# Tuning an antibody interface against a BsuPI domain protein

The target was an intracellular proteinase inhibitor BsuPI domain-containing protein from Bacillaceae, possibly a single domain of the full protein. The binder was an antibody Fv.

Target sequence: MGLEAKLTYSESGPDSVMLHFVVENNSDASEMVTFRSGQRYDYILYRDGVRIEQFSEGKMFTMIYEEIMVEPGQELSFDIPLKDLQPGRHKVIVWLADSAWPGVRDRLEFDI

Starting antibody: VH: QITLKESGPTLVKPTQTLTLTCTVSGFSLTDNNVHWIRQPPGKALEWLGVILGNSKTNYNAAFMSRLTITKDNSKNQVVLTMNNMDPVDTATYYCARDINDLWEFDYWGQGTLVTVSS VL: DIQMTQSPSSLSASVGDRVTITCKASQDIKNFVAWYQQKPGKAPKLLIYDADTRFTGVPDRFSGSGYGTDFTFTISSLQPEDIATYFCQQISSSSTTFGQGTKLEIK

The predicted pose of the binder on its target:
């Protein structure tokens, strides 16, 4: 099975949400996650089918290489704020910033 | 302008080793992944493997015993080596870049047809 | 390996028609599906990813849907330039496989 992602959210204000991105090792073996920079995740946000933003666009991340061993049953958790949202049907796709794990991603939809 | 281009032999004899080079432009091999994908005539695409920005590789299990992918970041080149070629390996070979590390392929080379015959 | 079974193998339709192509995965793959267009002698072009999300610059007559094992690709109003083979792709945790393709012709 390997690493698996789950995305949930909570309301953090009238036009804001907090995304909860959790990566769990559902296998019997330790799994390696490799980060090439300070970037831990990325996302793309859509509103009513129109692409609004991508988290990494225009950002500079530290150039720190890090390897993290995720033991069986262990989780990595990230809280991701989305603020100043306009009314409409939103969709967000979030993925782990490790290109060896293309299947460690999830999405959700919500209304503002 | 982002481009990828495959180069190498178009005819290989059975049992020989195939070496193909993908030359890229418009993006860095240290920040991007390059995949090799082939298409036998009239058949489905087959993913062969990837070399990641950090130079780690992942291969399709069906080919991993005879497949090697390497790169030279400074030359903008990714090299596919495939041992013990057989007529069933006749295909158009593509290199491709993925989007956002998610293995959806936004840029492809034009492809090169490799025929394996006596 | 996760197999993607595409149907139909070929399809003939008139300009303006709604065209529907399906892919079935051999196991649950959530929404980890992409759709490509490939014209003869050319490399594939990405149209849809994440099952239903249009790639940049792709006309809105192209759409996708599905979750789990059953996925659908639709052209809402077929245009002459849409003559091509269309195929799906699944992305697993560490590998990827493609459907065998659907050849679309204008009658």
């Amino acid at each position: 099975m390997g690493l698996e992602a789950k995305l949930t959210y909570s309301e953090s204000g009238p036009d804001s949400v907090m995304l909860h991105f959790v990566v769990e090792n559902n296998s019997d073996a330790s799994e390696m996650v490799t980060f090439r920079s300070g970037q831990r995740y990325d996302y793309i946000l859509y509103r009513d089918g129109v692409r609004i933003e991508q988290f990494s666009e225009g950002k500079m991340f530290t150039m720190i290489y890090e390897e993290i061993m995720v033991e069986p049953g262990q989780e990595l958790s990230f809280d991701i704020p989305l603020k100043d949202l306009q009314p409409g049907r939103h969709k967000v796709i979030v993925w782990l910033a490790d290109s060896a794990w293309p299947g460690v991603r999830d999405r959700l939809e919500f209304d503002i | 302008q982002i481009t990828l281009k495959e180069s190498g032999p178009t005819l290989v004899k059975p049992t020989q080793t195939l070496t193909l080079t993908c030359t890229v432009s418009g993006f860095s091999l240290t920040d991007n992944n390059v995949h090799w994908i082939r298409q036998p005539p009239g058949k489905a695409l087959e993913w062969l493997g990837v070399i990641l920005g950090n130079s780690k590789t992942n291969y399709n299990a069906a080919f991993m015993s005879r497949l090697t992918i390497t790169k030279d970041n400074s030359k903008n080149q990714v090299v596919l080596t495939m041992n013990n070629m057989d007529p069933v390996d006749t295909a158009t070979y593509y290199c491709a870049r993925d989007i956002n590390d998610l293995w959806e392929f936004d840029y492809w080379g034009q492809g090169t047809l490799v025929t394996v015959s006596s | 390996d996760i197999q993607m079974t595409q149907s139909p193998s070929s399809l003939s339709a008139s300009v303006g028609d709604r065209v529907t192509i399906t892919c079935k995965a051999s196991q649950d793959i959530k929404n980890f599906v992409a759709w490509y267009q490939q014209k003869p002698g050319k490399a594939p072009k990405l149209l849809i990813y994440d099952a239903d999300t249009r790639f940049t610059g792709v006309p809105d007559r192209f759409s996708g849907s599905g979750y789990g094992t059953d996925f659908t690709f639709t052209i809402s109003s077929l245009q002459p330039e849409d003559i091509a083979t269309y195929f799906c792709q699944q992305i697993s945790s560490s590998s990827t496989t493609f459907g065998q393709g659907t050849k679309l012709e204008i009658k």

The site combined strand residues, including I93, W95 and the charged stretch R105, D106 and R107, with a loop carrying S99, A100, W101, P102 and G103. Target residues carry no prefix here, while H: and L: mark the antibody's heavy and light chains, each numbered sequentially.

All structures and binding effects below were computed, and only experiments could confirm them. Each mutant was built from and compared with the parent sequence, meaning the best design up to that point.

## 1. H:L102D

H:L102D was predicted to be severely damaging and was not kept. The leucine, in CDR-H3, had rested against W95 and R105, whereas the mutant could not be placed reliably on the target. Aspartate might seem a natural partner for R105, but the result suggested that the tryptophan ring and the arginine's long hydrocarbon stem called for a nonpolar neighbour.

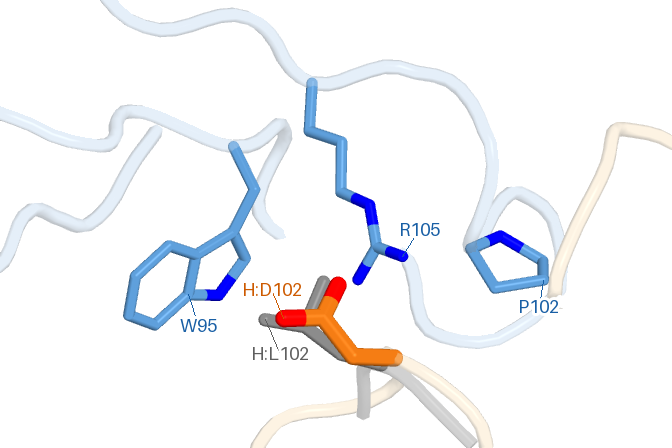
H:L102D is overlaid on the parent's pose near W95, P102 and R105, with the old side chain gray, the new one orange and target residues blue. Here and below, any dashes link polar atoms that lie close in one sampled model; the text follows the consensus of the predictions, so the two can differ.

## 2. H:W103I

The H:W103I mutant was expected to be a much weaker binder, so the parent sequence stayed. This CDR-H3 tryptophan had hydrogen-bonded to the backbone of S99 and leaned on P102. With isoleucine, no dependable binding arrangement emerged. Isoleucine is hydrophobic too, but it lacks the broad ring and the NH donor, either of which may have mattered.

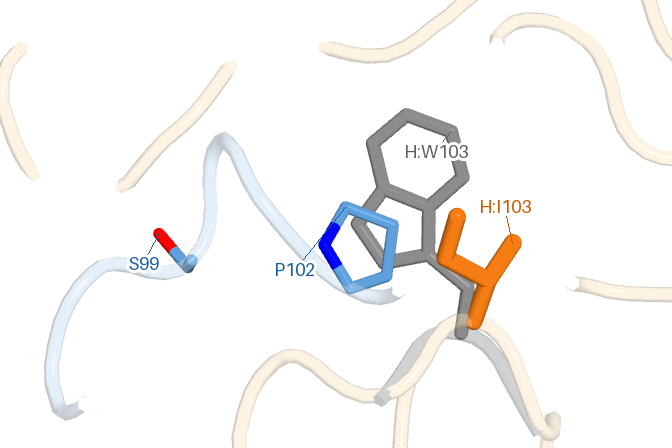
H:W103I is superimposed on the parent's pose beside target residues S99 and P102.

## 3. L:F32L

L:F32L was predicted to be highly advantageous, and this mutant became the parent sequence. From its place in CDR-L1, leucine touched G103 and R105, just as phenylalanine had. The difference appeared nearby, where L:K30 gained a hydrogen bond to the backbone of R105. The smaller side chain may have let the antibody loop settle more comfortably against the target.

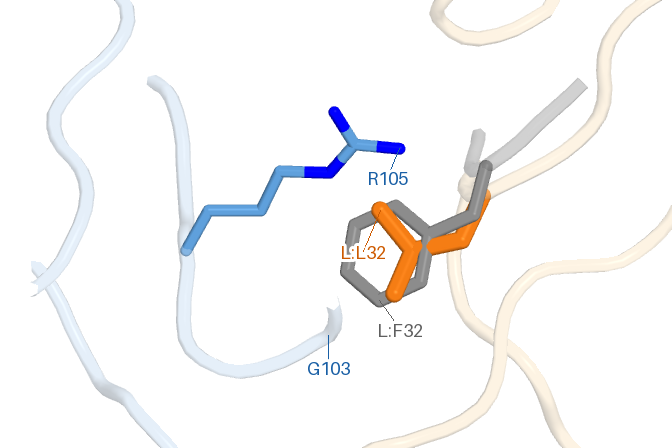
L:F32L is shown with target residues G103 and R105.

## 4. H:L52F

With H:L52F, the antibody was expected to be a stronger binder, and the mutation was carried forward. Both side chains at this CDR-H2 position lay against S99 and A100. Elsewhere, L:T53 picked up contact with Y46, and H:K56 lost its hydrogen bond to T34. A flat ring may have covered the small loop residues more fully, although the contacts alone did not establish the reason.

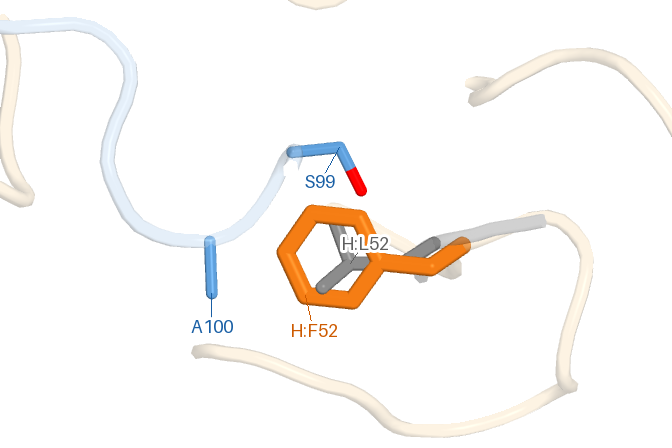
H:L52F appears beside target residues S99 and A100.

## 5. H:G53A

H:G53A was predicted to be tolerated, with essentially no change, and was not adopted. The CDR-H2 glycine had made no consistent contact with the target, and alanine only grazed R36. There seemed to be room for a methyl group but little surface for it to bury.

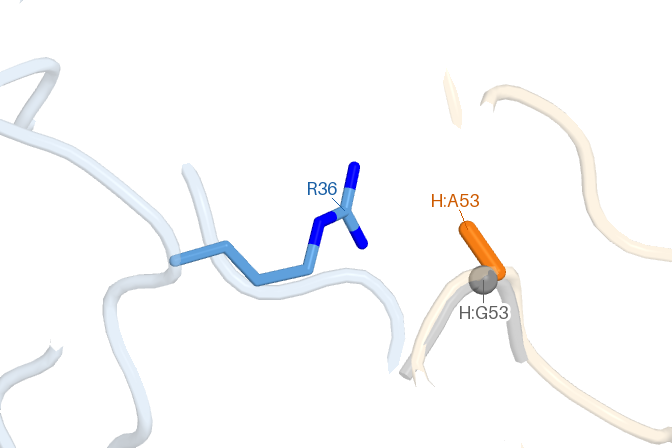
H:G53A is shown near target residue R36.

## 6. L:I91R

A far weaker binder was expected from L:I91R, which was discarded. The isoleucine, in CDR-L3, had sat against P102, and the mutant had no trustworthy modelled position on the target. Proline offers a nonpolar ring, so a long, charged arginine was probably hard to accommodate beside it.

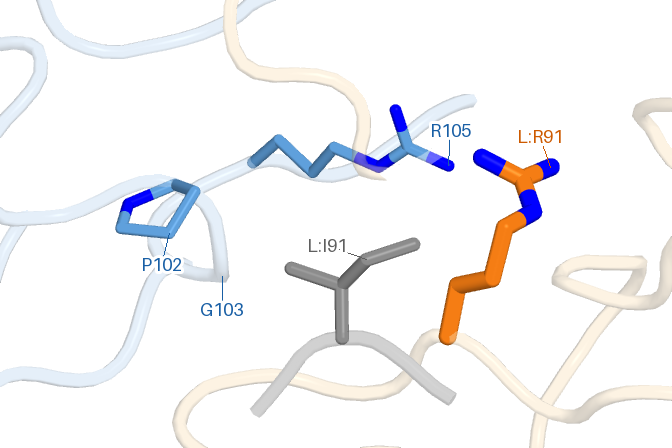
L:I91R is drawn with target residues P102, G103 and R105.

## 7. L:K30Y

The L:K30Y mutation was predicted to be very damaging, and lysine was retained. In the parent sequence, this CDR-L1 residue formed a salt bridge with D106 and hydrogen bonds to the backbones of A5 and R105. Tyrosine lost these and merely brushed E4. Lysine's flexible, positively charged tip suits a cluster of carboxylate and carbonyl oxygens, and a neutral ring was apparently no substitute.

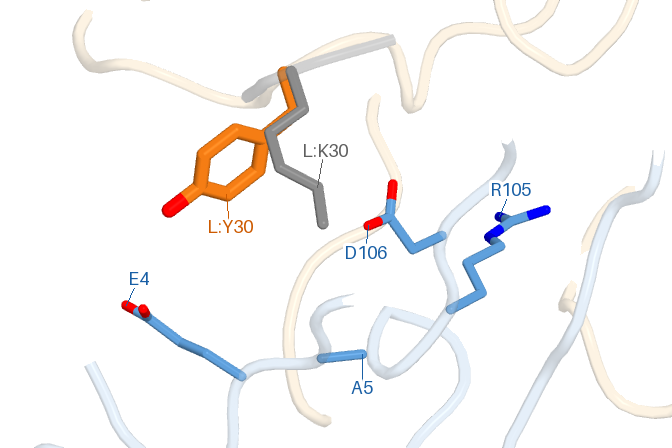
L:K30Y is shown among target residues E4, A5, R105 and D106.

## 8. L:S93L

L:S93L was expected to give a much weaker binder and went no further. The CDR-L3 serine had touched W101 and hydrogen-bonded to the backbone of target residue L3. How the mutant would sit on the target remained uncertain. Leucine removed a hydroxyl and added bulk, and either change could have been responsible.

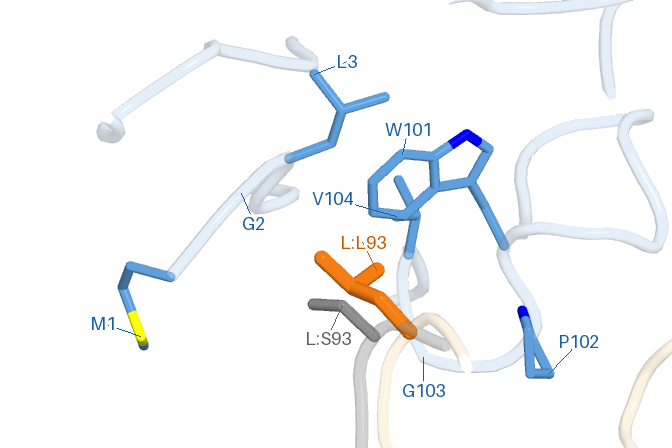
L:S93L is laid onto the parent's pose, with target residues M1 to L3 and W101 to V104.

## 9. L:S94R

L:S94R was predicted to be neutral, leaving the parent sequence unchanged. Arginine preserved this CDR-L3 position's contact with W101 and added a hydrogen bond to the backbone of A100. A backbone-to-backbone hydrogen bond also formed between L:I91 and G103. The cost of ordering a flexible side chain and stripping away its water may have cancelled these gains.

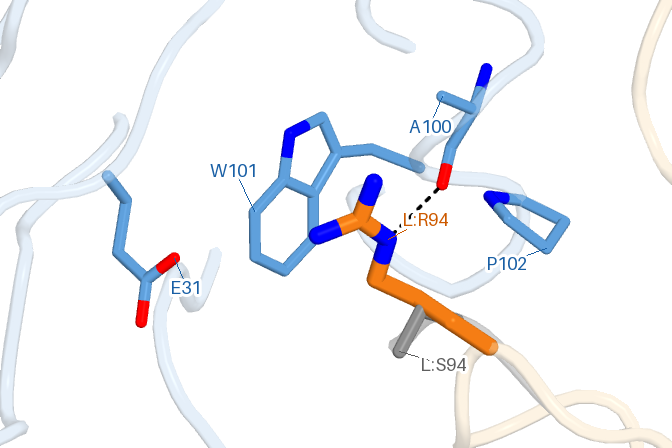
L:S94R appears with target residues E31, A100, W101 and P102.

## 10. H:F52D

The H:F52D mutant was expected to be a weaker binder, so phenylalanine stayed. Aspartate exchanged the packing against S99 and A100 for a salt bridge with R36 and a hydrogen bond to S99. Nearby, H:N54 met R36, and H:K56 regained its hydrogen bond to T34.

The light chain lost ground, however: L:D50 left I93, L:T53 left Y46, and the salt bridge between L:D52 and K91 disappeared. The new interactions apparently did not repay the loss of the ring and these more distant contacts.

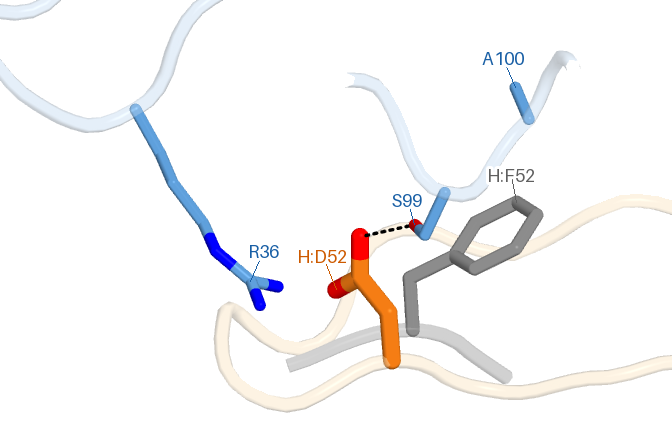
H:F52D is shown beside target residues R36, S99 and A100.

## 11. L:N31F

L:N31F was predicted to be advantageous and joined the parent sequence. The CDR-L1 asparagine had touched only R107, while phenylalanine extended along R105, D106 and R107. Meanwhile, L:D50 switched its salt bridge from R107 to R105. Even a charged strand presents backbone and hydrocarbon surface, and broader coverage of that surface plausibly explained the gain.

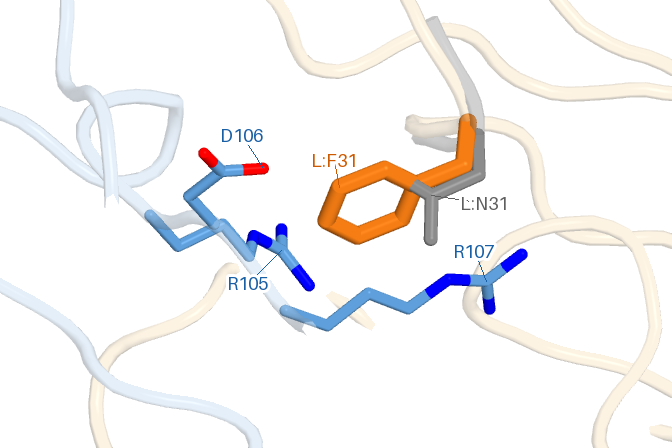
L:N31F is drawn alongside target residues R105, D106 and R107.

## 12. L:F31D

A weaker binder was expected with L:F31D, and it was set aside. Aspartate kept contact with R107 and formed a salt bridge with it, but no longer lay against R105 or D106. H:L102 also lost a backbone hydrogen bond to R105. Matching the target's charge seemed to be worth less here than covering the strand.

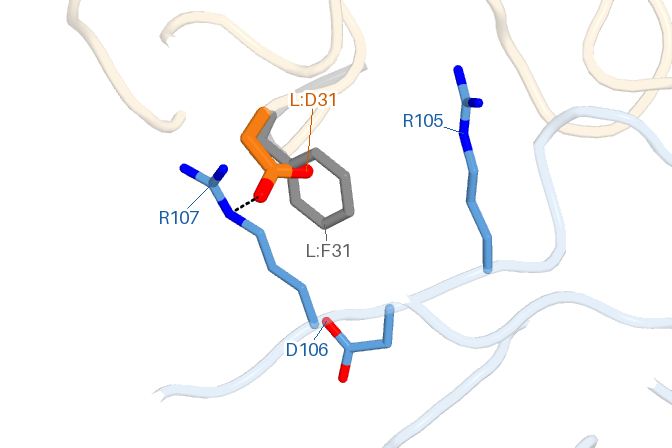
L:F31D is shown with target residues R105, D106 and R107.

## 13. L:D50M

The L:D50M mutation was predicted to be tolerated without a clear benefit, so aspartate remained. At this CDR-L2 position, methionine replaced the salt bridge to R105 with packing against I93 and R105, and the backbone hydrogen bond to R107 persisted. L:T53 lost its hydrogen bond to K91. Nonpolar contact appeared to make up roughly for the polar interactions given away.

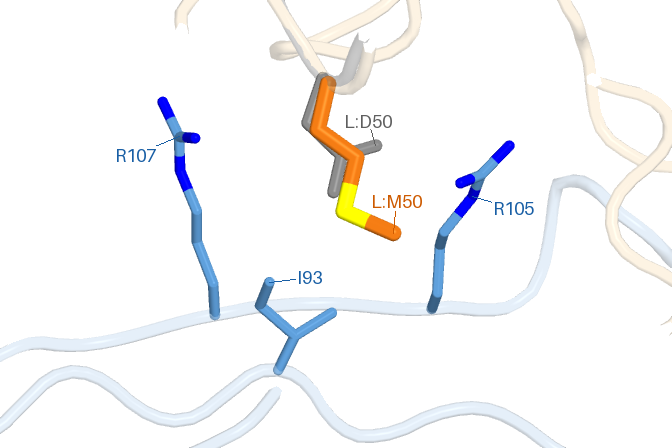
L:D50M appears among target residues I93, R105 and R107.

## 14. H:W103V

H:W103V was predicted to be strongly damaging and was rejected. Valine still reached P102 but lost the hydrogen bond to the S99 backbone. Around it, H:F52 lost contact with A100, and both H:L102 and L:I91 came away from P102, while L:I91 now met R105 and L:S94 met P102. Together with the isoleucine mutant, this suggested that tryptophan supported the surrounding interface in a way that smaller, branched side chains could not.

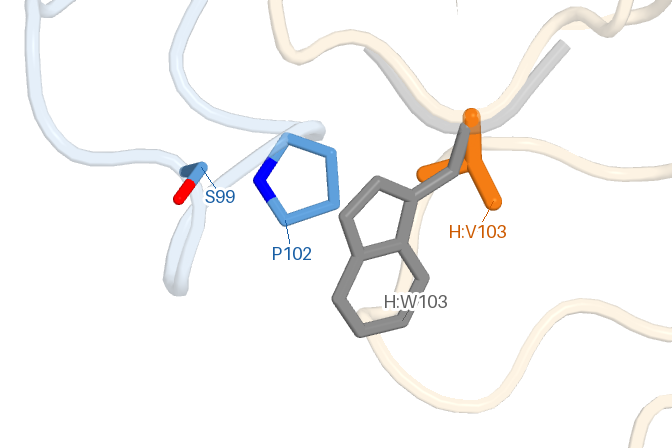
H:W103V is shown next to target residues S99 and P102.

## 15. L:F31V

With L:F31V, the antibody was expected to be a weaker binder, and the parent sequence stood. Valine reached only R107. L:D50 recovered its salt bridge with R107, but L:K30 lost its salt bridge with D106 and its hydrogen bond to the R105 backbone. Hydrophobicity alone seemed insufficient: like asparagine and aspartate, valine lacked phenylalanine's span.

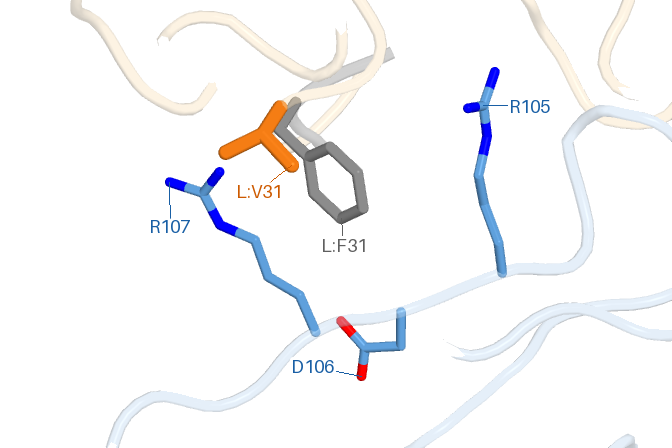
L:F31V is drawn with target residues R105, D106 and R107.

## 16. L:L32Y

L:L32Y was predicted to be damaging, so leucine was kept. Tyrosine maintained the packing against G103 and R105 and added hydrogen bonds to their backbones. However, L:K30 lost its links to D106 and the R105 backbone. That backbone bond had also been absent with phenylalanine at position L:32, suggesting that an aromatic ring here hindered the lysine's placement.

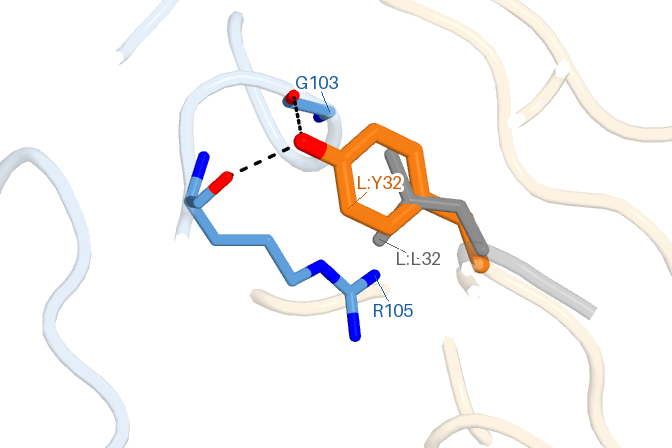
L:L32Y appears beside target residues G103 and R105.

## The resulting design

The best design overall was H:L52F/L:N31F/L:F32L. It was expected to be a much stronger binder than the starting antibody, and its interface was modelled with confidence.

Final antibody: VH: QITLKESGPTLVKPTQTLTLTCTVSGFSLTDNNVHWIRQPPGKALEWLGVIFGNSKTNYNAAFMSRLTITKDNSKNQVVLTMNNMDPVDTATYYCARDINDLWEFDYWGQGTLVTVSS VL: DIQMTQSPSSLSASVGDRVTITCKASQDIKFLVAWYQQKPGKAPKLLIYDADTRFTGVPDRFSGSGYGTDFTFTISSLQPEDIATYFCQQISSSSTTFGQGTKLEIK

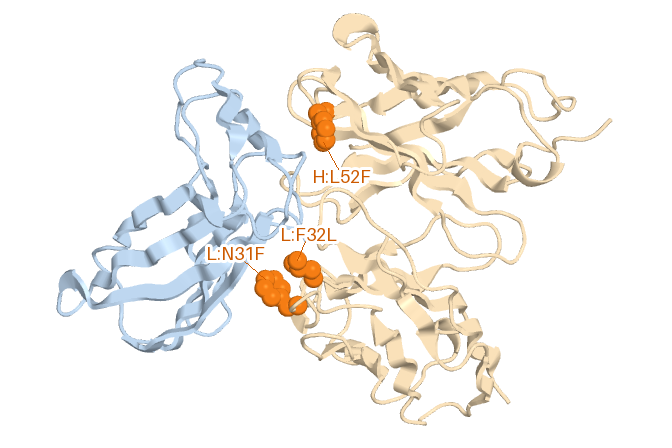
The whole final complex is shown with the target pale blue, the antibody pale orange and the side chains that differ from the start as orange spheres.

## What this target wants from a binder

Around W95 and the loop from S99 to P102, the predictions favored close, largely nonpolar packing. This meant leucine at H:102 against W95 and R105, isoleucine at L:91 against P102, and phenylalanine at H:52 over S99 and A100. Tryptophan at H:103 supplied both a broad ring and a hydrogen bond, while L:93 did better with a small, polar serine than with leucine.

Along R105 to R107, they favored a cooperating set of CDR-L1 residues: lysine at L:30 to pair with D106, an aromatic ring at L:31 to span the strand, and a leucine at L:32 that appeared to leave the lysine well placed. H:N100, H:D101, H:E104, L:D52 and L:T53 also contacted the target in the final model, but their preferences were untested. H:53, L:50 and L:94 each accepted the substitution tried, with no predicted gain.

The predictions argued against putting charges at the packing positions H:52, H:102, L:31 and L:91, shrinking H:W103 or L:F31, enlarging L:S93, and placing aromatic rings at L:30 or L:32. They generally favored preserving the packing and the contacts of neighbouring residues over adding a hydrogen bond or salt bridge at their expense.